The target is a DUF2187 domain-containing protein from Pediococcus, and the sequence used here may represent just one domain of it.

Target sequence: MVNTFQADRIVKCYKSNDLSKPFVGKISDVIDNDAIVDILDYDPSDRYAVYKVNYTVRVKICDIVPLEVKRHTQ

The binder is a nanobody (VHH), which starts as: EVKLVESGGGLVQPGGSLRLSCAASGFTLSKYHNGWYRQTPGKQRDLVADIKILGTTDYGDSVKGRFTISRDNTKNTVYLQMNSLKPEDTAVYYCAAFKPGSPENGYWGQGTQVTVSS

Predicted complex (target, then binder):
């Protein structure tokens, strides 16, 4: 397992103040015990909530876990 | 210059098919959440289909099983295949792309008219 709580890591977020369901995101920054997470996938029920937060949320690090993500190269 | 250009709209009979294309320029489409939305006069834009950055797709309830969204990263283009079209699918269809953390609320195309009528 690589360092899971640094920028560019893909994580699953189980809890947030903004979305009602778990979601998948990429860490863009870590501030104290929080991560700023760019949302990459989300439950359809959160569609409006995700739009309102401009696809980015701040979550507690204790509420995220590492996730292996397969990506296409450019 | 960033832009999205929709094409493929038109007039079709009920039960027919159309394929919409949305070509992006000035940015890499796969780094954005992509979607198709539609609007009829006097109503808000409704989600038709989206394809998320990680490739997961979702559909509006009224189009599930009839419409398919796909993305071709080599052509920087997202598509909407519309089958079994109904008169209630008549609308202006918009392509949109949303990047997380961007100061703007996404990029939108100009819209393409789809009319389903006998």
């Amino acid at each position: 397992m690589v360092n899971t709580f640094q920028a560019d890591r893909i994580v699953k977020c189980y809890k947030s103040n903004d979305l009602s369901k778990p979601f998948v995101g990429k860490i863009s920054d870590v501030i104290d015990n929080d991560a700023i997470v760019d949302i990459l996938d989300y439950d359809p029920s959160d569609r409006y909530a995700v739009y309102k937060v401009n696809y980015t949320v701040r979550v507690k690090i204790c509420d995220i876990v590492p996730l292996e993500v397969k990506r296409h190269t450019q | 210059e960033v832009k999205l250009v929709e094409s493929g709209g038109g007039l079709v009979q009920p039960g027919g098919s159309l394929r919409l294309s949305c070509a992006a320029s000035g940015f890499t489409l796969s780094k954005y959440h992509n979607g198709w939305y539609r609007q009829t006069p006097g109503k808000q834009r409704d989600l038709v289909a989206d394809i998320k950055i990680l490739g997961t797709t979702d559909y509006g309830d009224s189009v599930k099983g009839r419409f398919t969204i796909s993305r071709d990263n080599t052509k920087n283009t997202v598509y909407l295949q519309m089958n079994s079209l109904k008169p209630e699918d008549t609308a202006v269809y918009y392509c949109a792309a949303f990047k997380p953390g961007s100061p703007e609320n996404g990029y939108w195309g100009q819209g393409t008219q789809v009319t389903v009528s006998s």

The site on the target takes in Val24, Asp38 through Asp41, and Thr56 on strands; Tyr42, Pro44, Asn54 and Tyr55 in loops; and the helical residues Arg47 and Tyr51. Numbering runs sequentially along each chain and follows no antibody scheme. All structures and binding outcomes here are computed predictions, with no experimental measurements behind them. Each mutant makes changes to the working design, meaning the best binder so far, which at first is the starting nanobody.

## Mutant 1

Q: Are glutamine in place of Lys31 and isoleucine in place of Ser102 tolerated without loss of predicted affinity?

A: Yes, predicted affinity is about the same, and the working design stays as it is. Position 31, in CDR1, has no lasting contact with the target as either residue. In CDR3, the backbone of Ser102 hydrogen-bonds to target Asn54, whereas isoleucine only grazes that residue, so the bond appears dispensable.

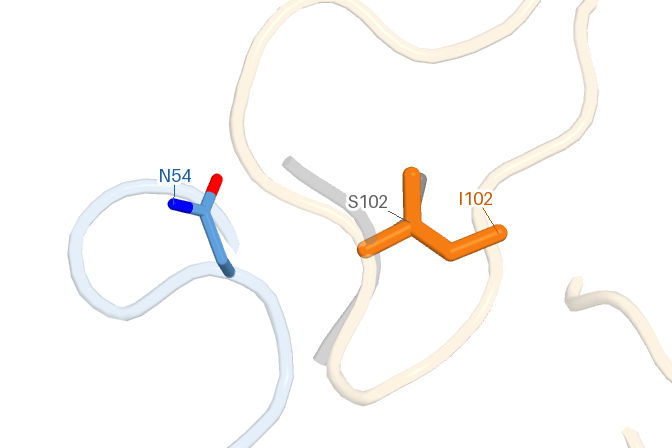
Isoleucine (orange) in place of Ser102 (gray), with target Asn54 (blue). The close-ups each come from a single predicted structure, whose polar contacts are dashed; the discussion ignores those that don't recur across predictions.

## Mutant 2

Q: How would lysine in place of Pro100 and tyrosine in place of Ser102 alter the interaction with the target?

A: They are predicted to weaken it greatly. In the working design's CDR3, Pro100 rests against target Asp38 and Tyr55, and Ser102 bonds to target Asn54. The mutant cannot be placed reliably on the target. Proline's rigid ring may hold this loop in shape, though the two changes are not separated here.

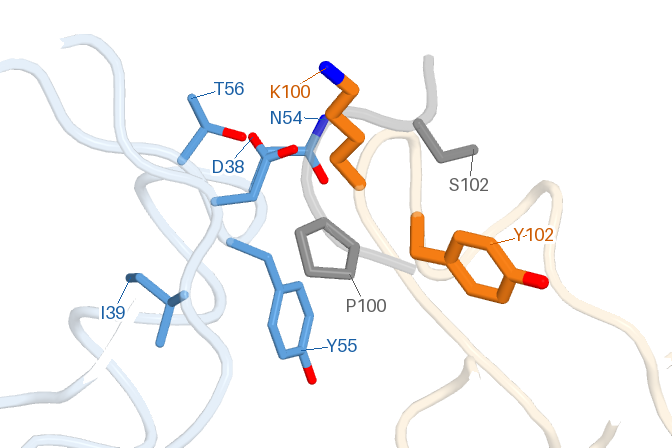
Lysine in place of Pro100 and tyrosine in place of Ser102, with target Asp38, Asn54 and Tyr55.

## Mutant 3

Q: In brief, what is the expected effect on binding of tryptophan in place of Leu54 and tyrosine in place of Phe98?

A: They are expected to diminish binding sharply. Leu54 in CDR2 lies against target Val24 and Leu40, and Phe98 in CDR3 against target Tyr51 and Tyr55. Both replacements are larger and could crowd these hydrophobic contacts, but no dependable bound structure emerges to show it.

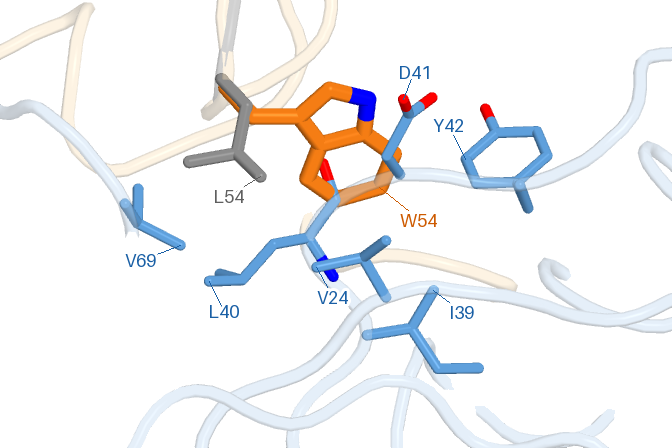
Tryptophan in place of Leu54, overlaid on the working design's pose, with target Val24, Leu40 and Asp41.

## Mutant 4

Q: Is the nanobody predicted to bind better with threonine in place of Asn105?

A: No, about the same, and the change is not kept. Asn105 in CDR3 touches target Tyr51, while threonine makes no persistent contact. That touch seems to contribute little.

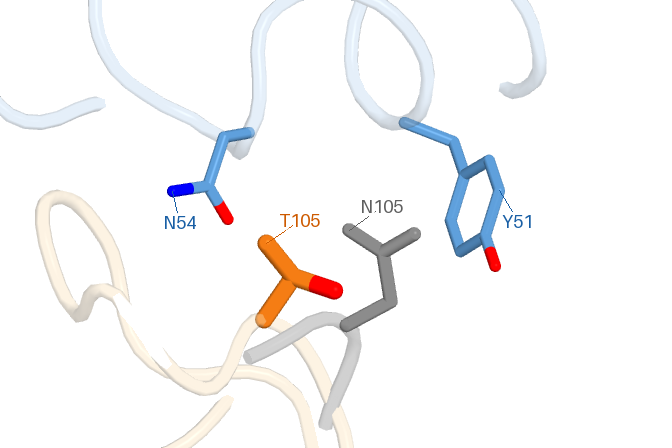
Threonine in place of Asn105, with target Tyr51 and Asn54.

## Mutant 5

Q: How does the mutant with histidine in place of Lys31 and methionine in place of Asp58 compare with the working design in predicted affinity?

A: It falls short. Position 31 still makes no stable contact. Asp58 in CDR2 sits against target Pro44, and methionine reaches target Tyr42 and Arg47 as well. The wider contact may fail to repay the loss of a negative charge near that arginine, although a cost from the histidine cannot be excluded.

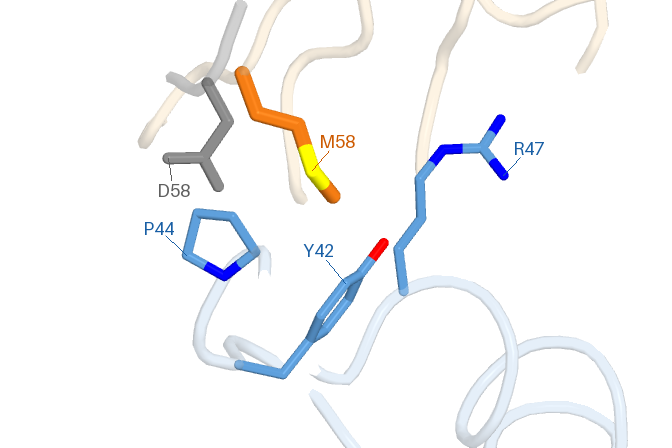
Methionine in place of Asp58, with target Tyr42, Pro44 and Arg47.

## Mutant 6

Q: How does predicted binding shift, if at all, with glutamine in place of Thr28 and tyrosine in place of Phe98?

A: It shifts far downward. Thr28 in CDR1 has no regular contact with the target, whereas Phe98 meets target Tyr51 and Tyr55. The mutant's own contacts are uncertain. Suspicion falls on the tyrosine, shared with mutant 3, whose added hydroxyl may fit poorly among these rings.

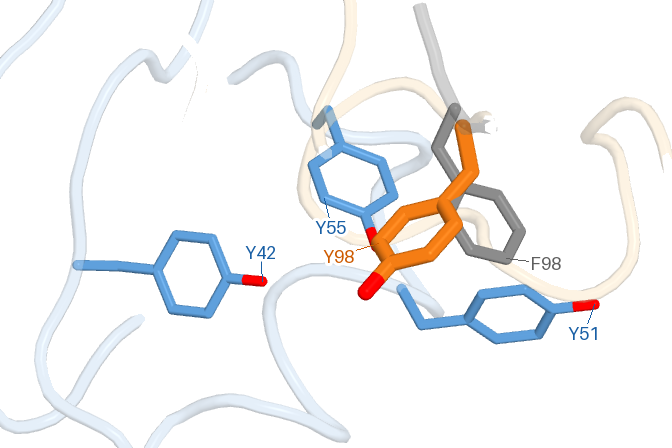
Tyrosine in place of Phe98, overlaid on the working design's pose, with target Tyr42, Tyr51 and Tyr55.

## Mutant 7

Q: Is phenylalanine in place of His33 tolerated without loss of predicted affinity?

A: No, much of the predicted affinity is lost. His33 in CDR1 hydrogen-bonds to the backbone of target Ile39 and nestles against target Leu40 and Tyr55. Phenylalanine keeps an aromatic ring but has no ring nitrogen to make that bond, which may be why the mutant finds no convincing position on the target.

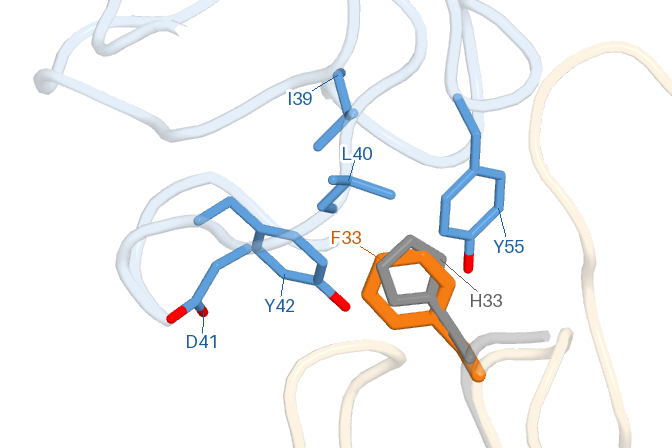
Phenylalanine in place of His33, with target Ile39, Leu40 and Tyr55.

## Mutant 8

Q: How would valine in place of Leu54 alter the modelled interaction?

A: It would weaken it. Valine keeps the contact with target Leu40 and picks up target Asp41, but no longer reaches target Val24. Being one carbon shorter than leucine, it probably covers this hydrophobic patch less well.

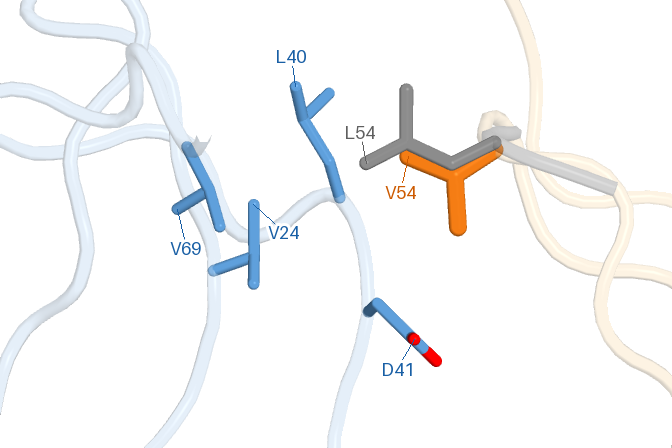
Valine in place of Leu54, with target Val24, Leu40 and Asp41.

## Mutant 9

Q: What is the expected effect on binding of leucine in place of Lys52 and proline in place of Ser102?

A: They are expected to diminish it severely. Lys52 in CDR2 lies along target Asp41 and Tyr42, and the Ser102 backbone bonds to target Asn54. Neither replacement can be positioned with confidence. Branched leucine may fit poorly, or proline may distort CDR3, or both.

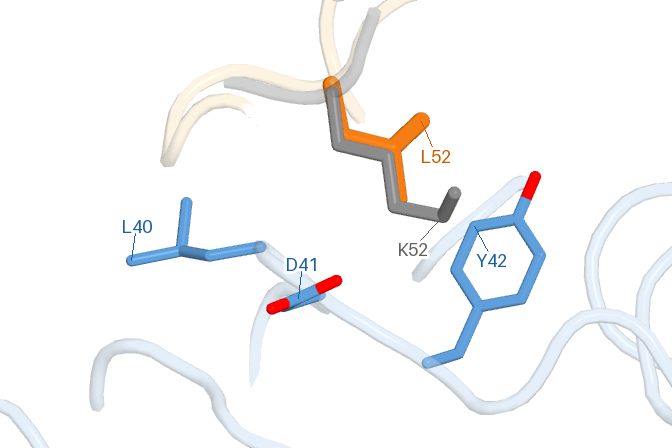
Leucine in place of Lys52, with target Leu40, Asp41 and Tyr42.

## Mutant 10

Q: Is the nanobody predicted to bind better with proline in place of both Lys52 and Phe98?

A: No, far worse. The changes remove the side chains that meet target Asp41 and Tyr42 on one hand and target Tyr51 and Tyr55 on the other, and no reliable complex results. Proline has little reach and restricts the backbone, so either change could be responsible.

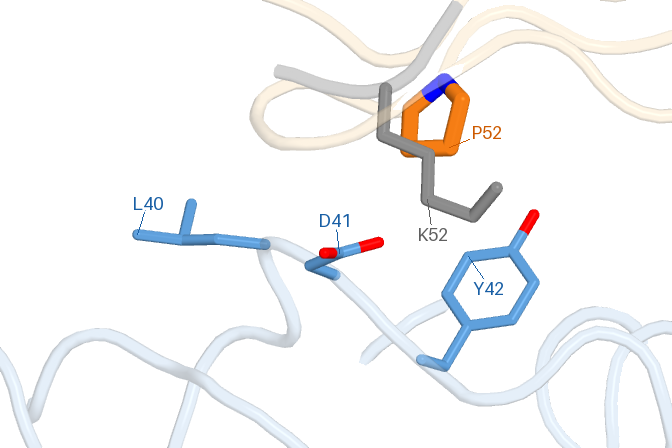
Proline in place of Lys52, with target Leu40, Asp41 and Tyr42.

## Mutant 11

Q: With asparagine in place of Lys52, how does computed affinity compare with that of the working design?

A: It falls far short. Lysine's contact with target Asp41 and Tyr42 gives way to an ill-defined binding arrangement. This single change shows that position 52 matters, plausibly because short, polar asparagine cannot supply lysine's stretch of hydrocarbon.

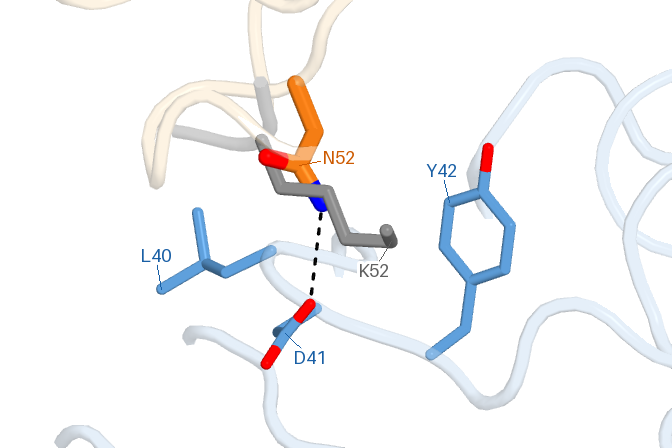
Asparagine in place of Lys52, with target Leu40, Asp41 and Tyr42.

## Mutant 12

Q: Which way, if any, does predicted binding shift with tyrosine in place of Phe98 and aspartate in place of Glu104?

A: It shifts steeply downward. Glu104 in CDR3 only brushes target Asn54, while Phe98 engages target Tyr51 and Tyr55, and the mutant has no trustworthy placement. Tyrosine at 98 now accompanies a large drop alongside three different partner changes, making it the likely cause even though it is not tested alone.

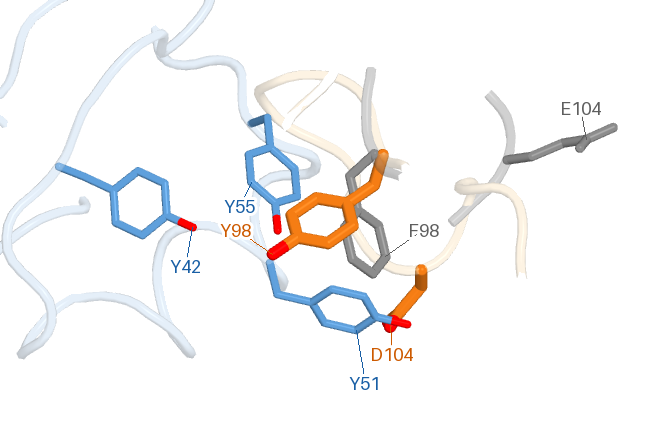
Tyrosine in place of Phe98 and aspartate in place of Glu104, overlaid on the working design's pose, with target Tyr42, Tyr51 and Tyr55.

## Mutant 13

Q: Is lysine in place of Asp58 tolerated without loss of predicted affinity?

A: No, the predicted loss is large. Aspartate touches target Pro44, while the lysine's contacts cannot be established. Reversing the charge probably sets up repulsion with nearby target Arg47, which would also fit the milder setback with neutral methionine in mutant 5.

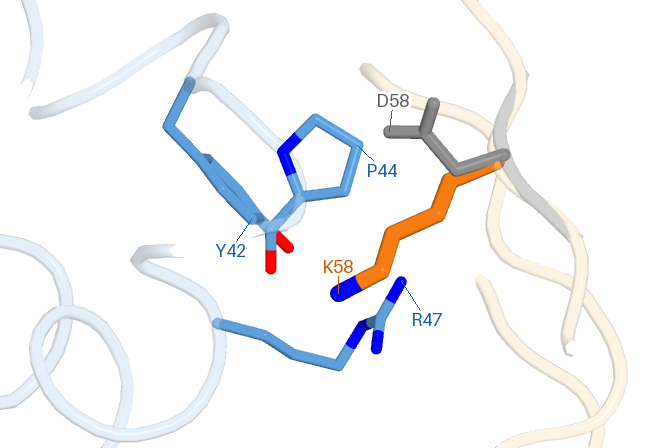
Lysine in place of Asp58, overlaid on the working design's pose, with target Tyr42, Pro44 and Arg47.

## Mutant 14

Q: How would tyrosine in place of both Pro100 and Ser102 alter the modelled interaction?

A: It would weaken it greatly. Nothing dependable replaces proline's contacts with target Asp38 and Tyr55 or serine's bond to target Asn54. Since position 102 accepts isoleucine, losing proline is a plausible cause, but both mutants lacking it also carry tyrosine at 102.

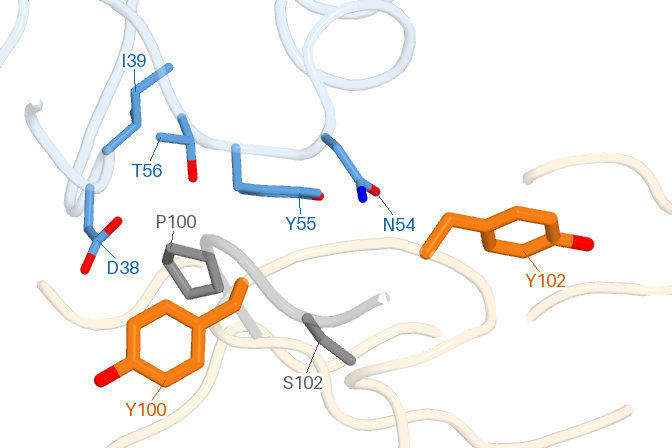
Tyrosine in place of Pro100 and Ser102, with target Asp38, Asn54 and Tyr55.

## Mutant 15

Q: Briefly, what effect on binding is expected from arginine in place of Ser102 and leucine in place of Asn105?

A: They are expected to diminish it. The bond to target Asn54 and the contact with target Tyr51 both disappear, and neither new residue settles against the target. Each loss is tolerated separately in mutants 1 and 4, so the losses may add up, or these particular side chains may suit the loop poorly.

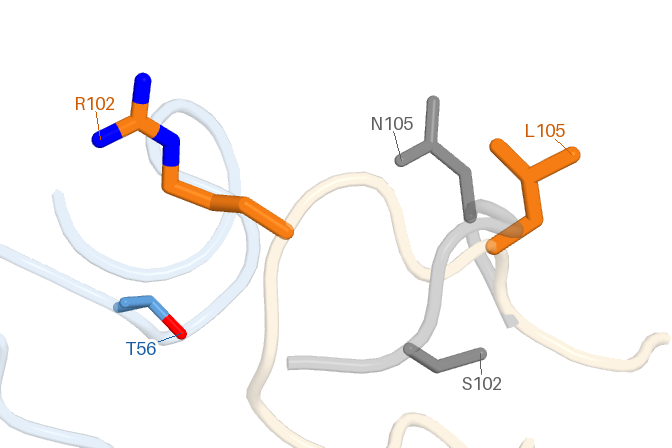
Arginine in place of Ser102 and leucine in place of Asn105, with the working design overlaid on the mutant's pose and target Thr56 drawn.

## Mutant 16

Q: Is the nanobody predicted to bind better with methionine in place of Lys52?

A: Yes, better, and this mutant becomes the working design. Methionine lies against target Asp41 and Tyr42, as lysine does. Nearby, binder Leu54 gains a backbone-to-backbone hydrogen bond with target Leu40 and a contact with target Asp41. Position 52 apparently needs no positive charge. It seems to favor a long, unbranched side chain, which lysine and methionine offer and leucine, proline and asparagine do not.

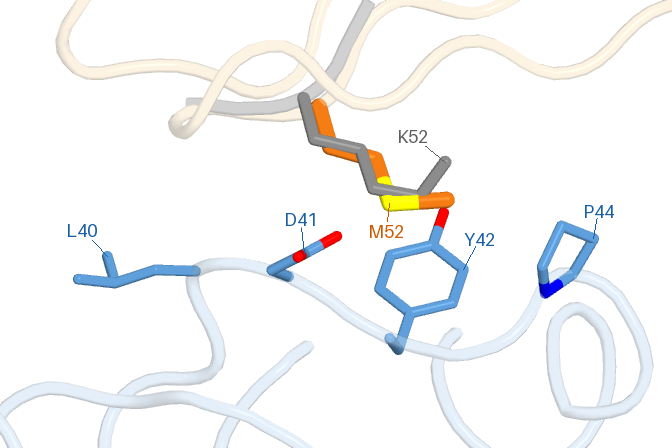
Methionine in place of Lys52, with target Leu40, Asp41, Tyr42 and Pro44.

## Mutant 17

Q: How does the mutant with valine in place of Asn34 and methionine in place of Thr57 compare with the working design in predicted affinity?

A: It outperforms it, and both changes are carried forward with Met52. Neither position 34 in CDR1 nor position 57 in CDR2 has a sustained contact with the target before or after. The contacts therefore do not explain the gain, and neither change can be credited alone.

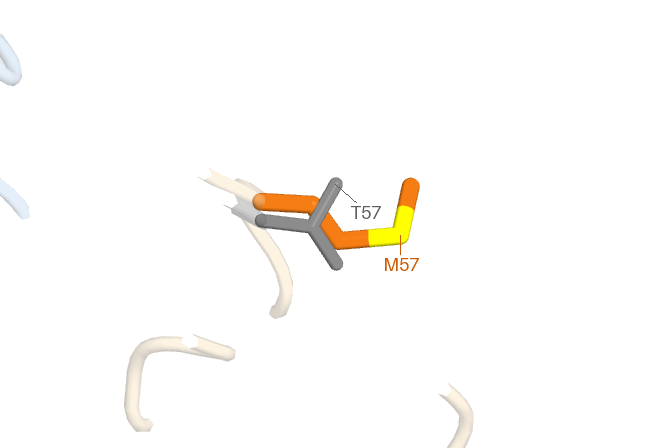
Methionine in place of Thr57, with no target residue near enough to draw.

## Mutant 18

Q: How does predicted binding shift, if at all, with phenylalanine in place of Asp50 and asparagine in place of Gly106?

A: It shifts upward, and both changes join the working design. Position 50 in CDR2 trades a hydrogen bond to target Tyr42 for packing against target Tyr55, while position 106 in CDR3 has no stable contact either way. Binder Pro103 comes to rest against target Asn54 as binder Ser102 loses its bond there. Another ring against Tyr55 may account for the gain, but the changes are only tested together.

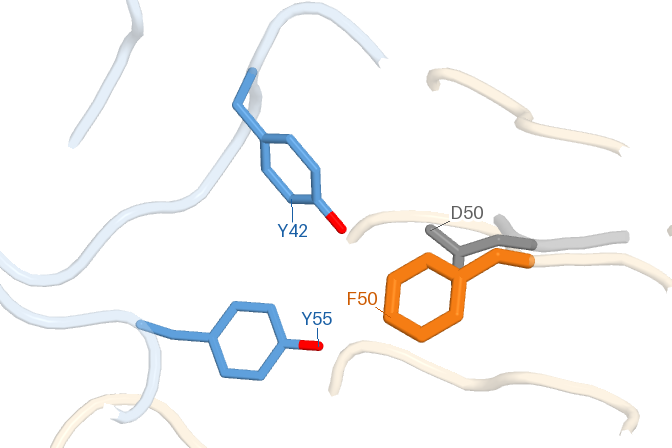
Phenylalanine in place of Asp50, with target Tyr42 and Tyr55.

## Mutant 19

Q: Are isoleucine in place of His33 and arginine in place of Leu54 tolerated without loss of predicted affinity?

A: No, predicted affinity drops heavily, and neither change is kept. Isoleucine's side chain cannot reproduce histidine's bond to the backbone of target Ile39, and arginine would bring a charge to the hydrophobic patch at target Val24 and Leu40. Either could explain why the mutant has no well-defined fit.

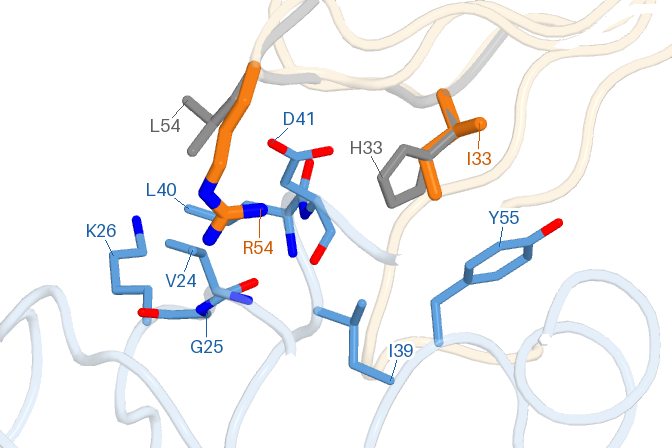
Isoleucine in place of His33 and arginine in place of Leu54, overlaid on the working design's pose, with target Val24, Ile39, Leu40 and Tyr55.

## What the target wants

The best design overall is mutant 18: EVKLVESGGGLVQPGGSLRLSCAASGFTLSKYHVGWYRQTPGKQRDLVAFIMILGTMDYGDSVKGRFTISRDNTKNTVYLQMNSLKPEDTAVYYCAAFKPGSPENNYWGQGTQVTVSS

It differs from the start by Val34, Phe50, Met52, Met57 and Asn106. It is predicted to bind far better, and its interface is modelled with confidence.

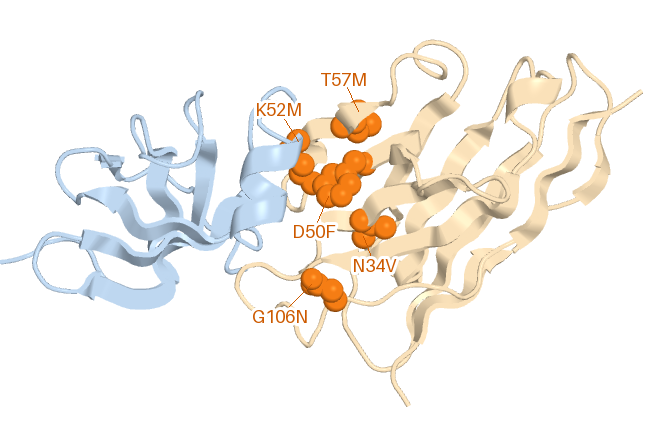
The final complex, with the target in pale blue, the binder in pale orange and the side chains that differ from the start as orange spheres.

The predictions favor a binder whose CDR2 lies closely along target Leu40 through Tyr42. Binder Ile53 and Leu54 form backbone hydrogen bonds with target Leu40, and binder Thr56 bonds to target Asp41. Leucine is the preferred residue tried at 54, where it spans target Val24 and Leu40, and long, uncharged methionine is preferred at 52. Position 58 favors aspartate, which forms a salt bridge with target Arg47 in the final model.

They also favor surrounding target Tyr55 with the binder's rings: His33, Phe50, Phe98 and Pro100. His33 adds a hydrogen bond to the backbone of target Ile39, Phe98 also meets target Tyr51, and the backbone of binder Gly101 bonds to target Asn54 and Thr56. Val34, Met57 and Asn106 belong to the favored binder too, though their individual contributions are unknown.

Binder positions 31, 102 and 105 allow some variation, with no predicted gain. The predictions argue against losing the hydrogen-bonding ring at 33, shortening the side chain at 52 or 54, and putting a positive charge at 58. On the evidence of paired changes, they also disfavor tyrosine or proline at 98, tryptophan or arginine at 54, and replacing Pro100 while placing tyrosine at 102.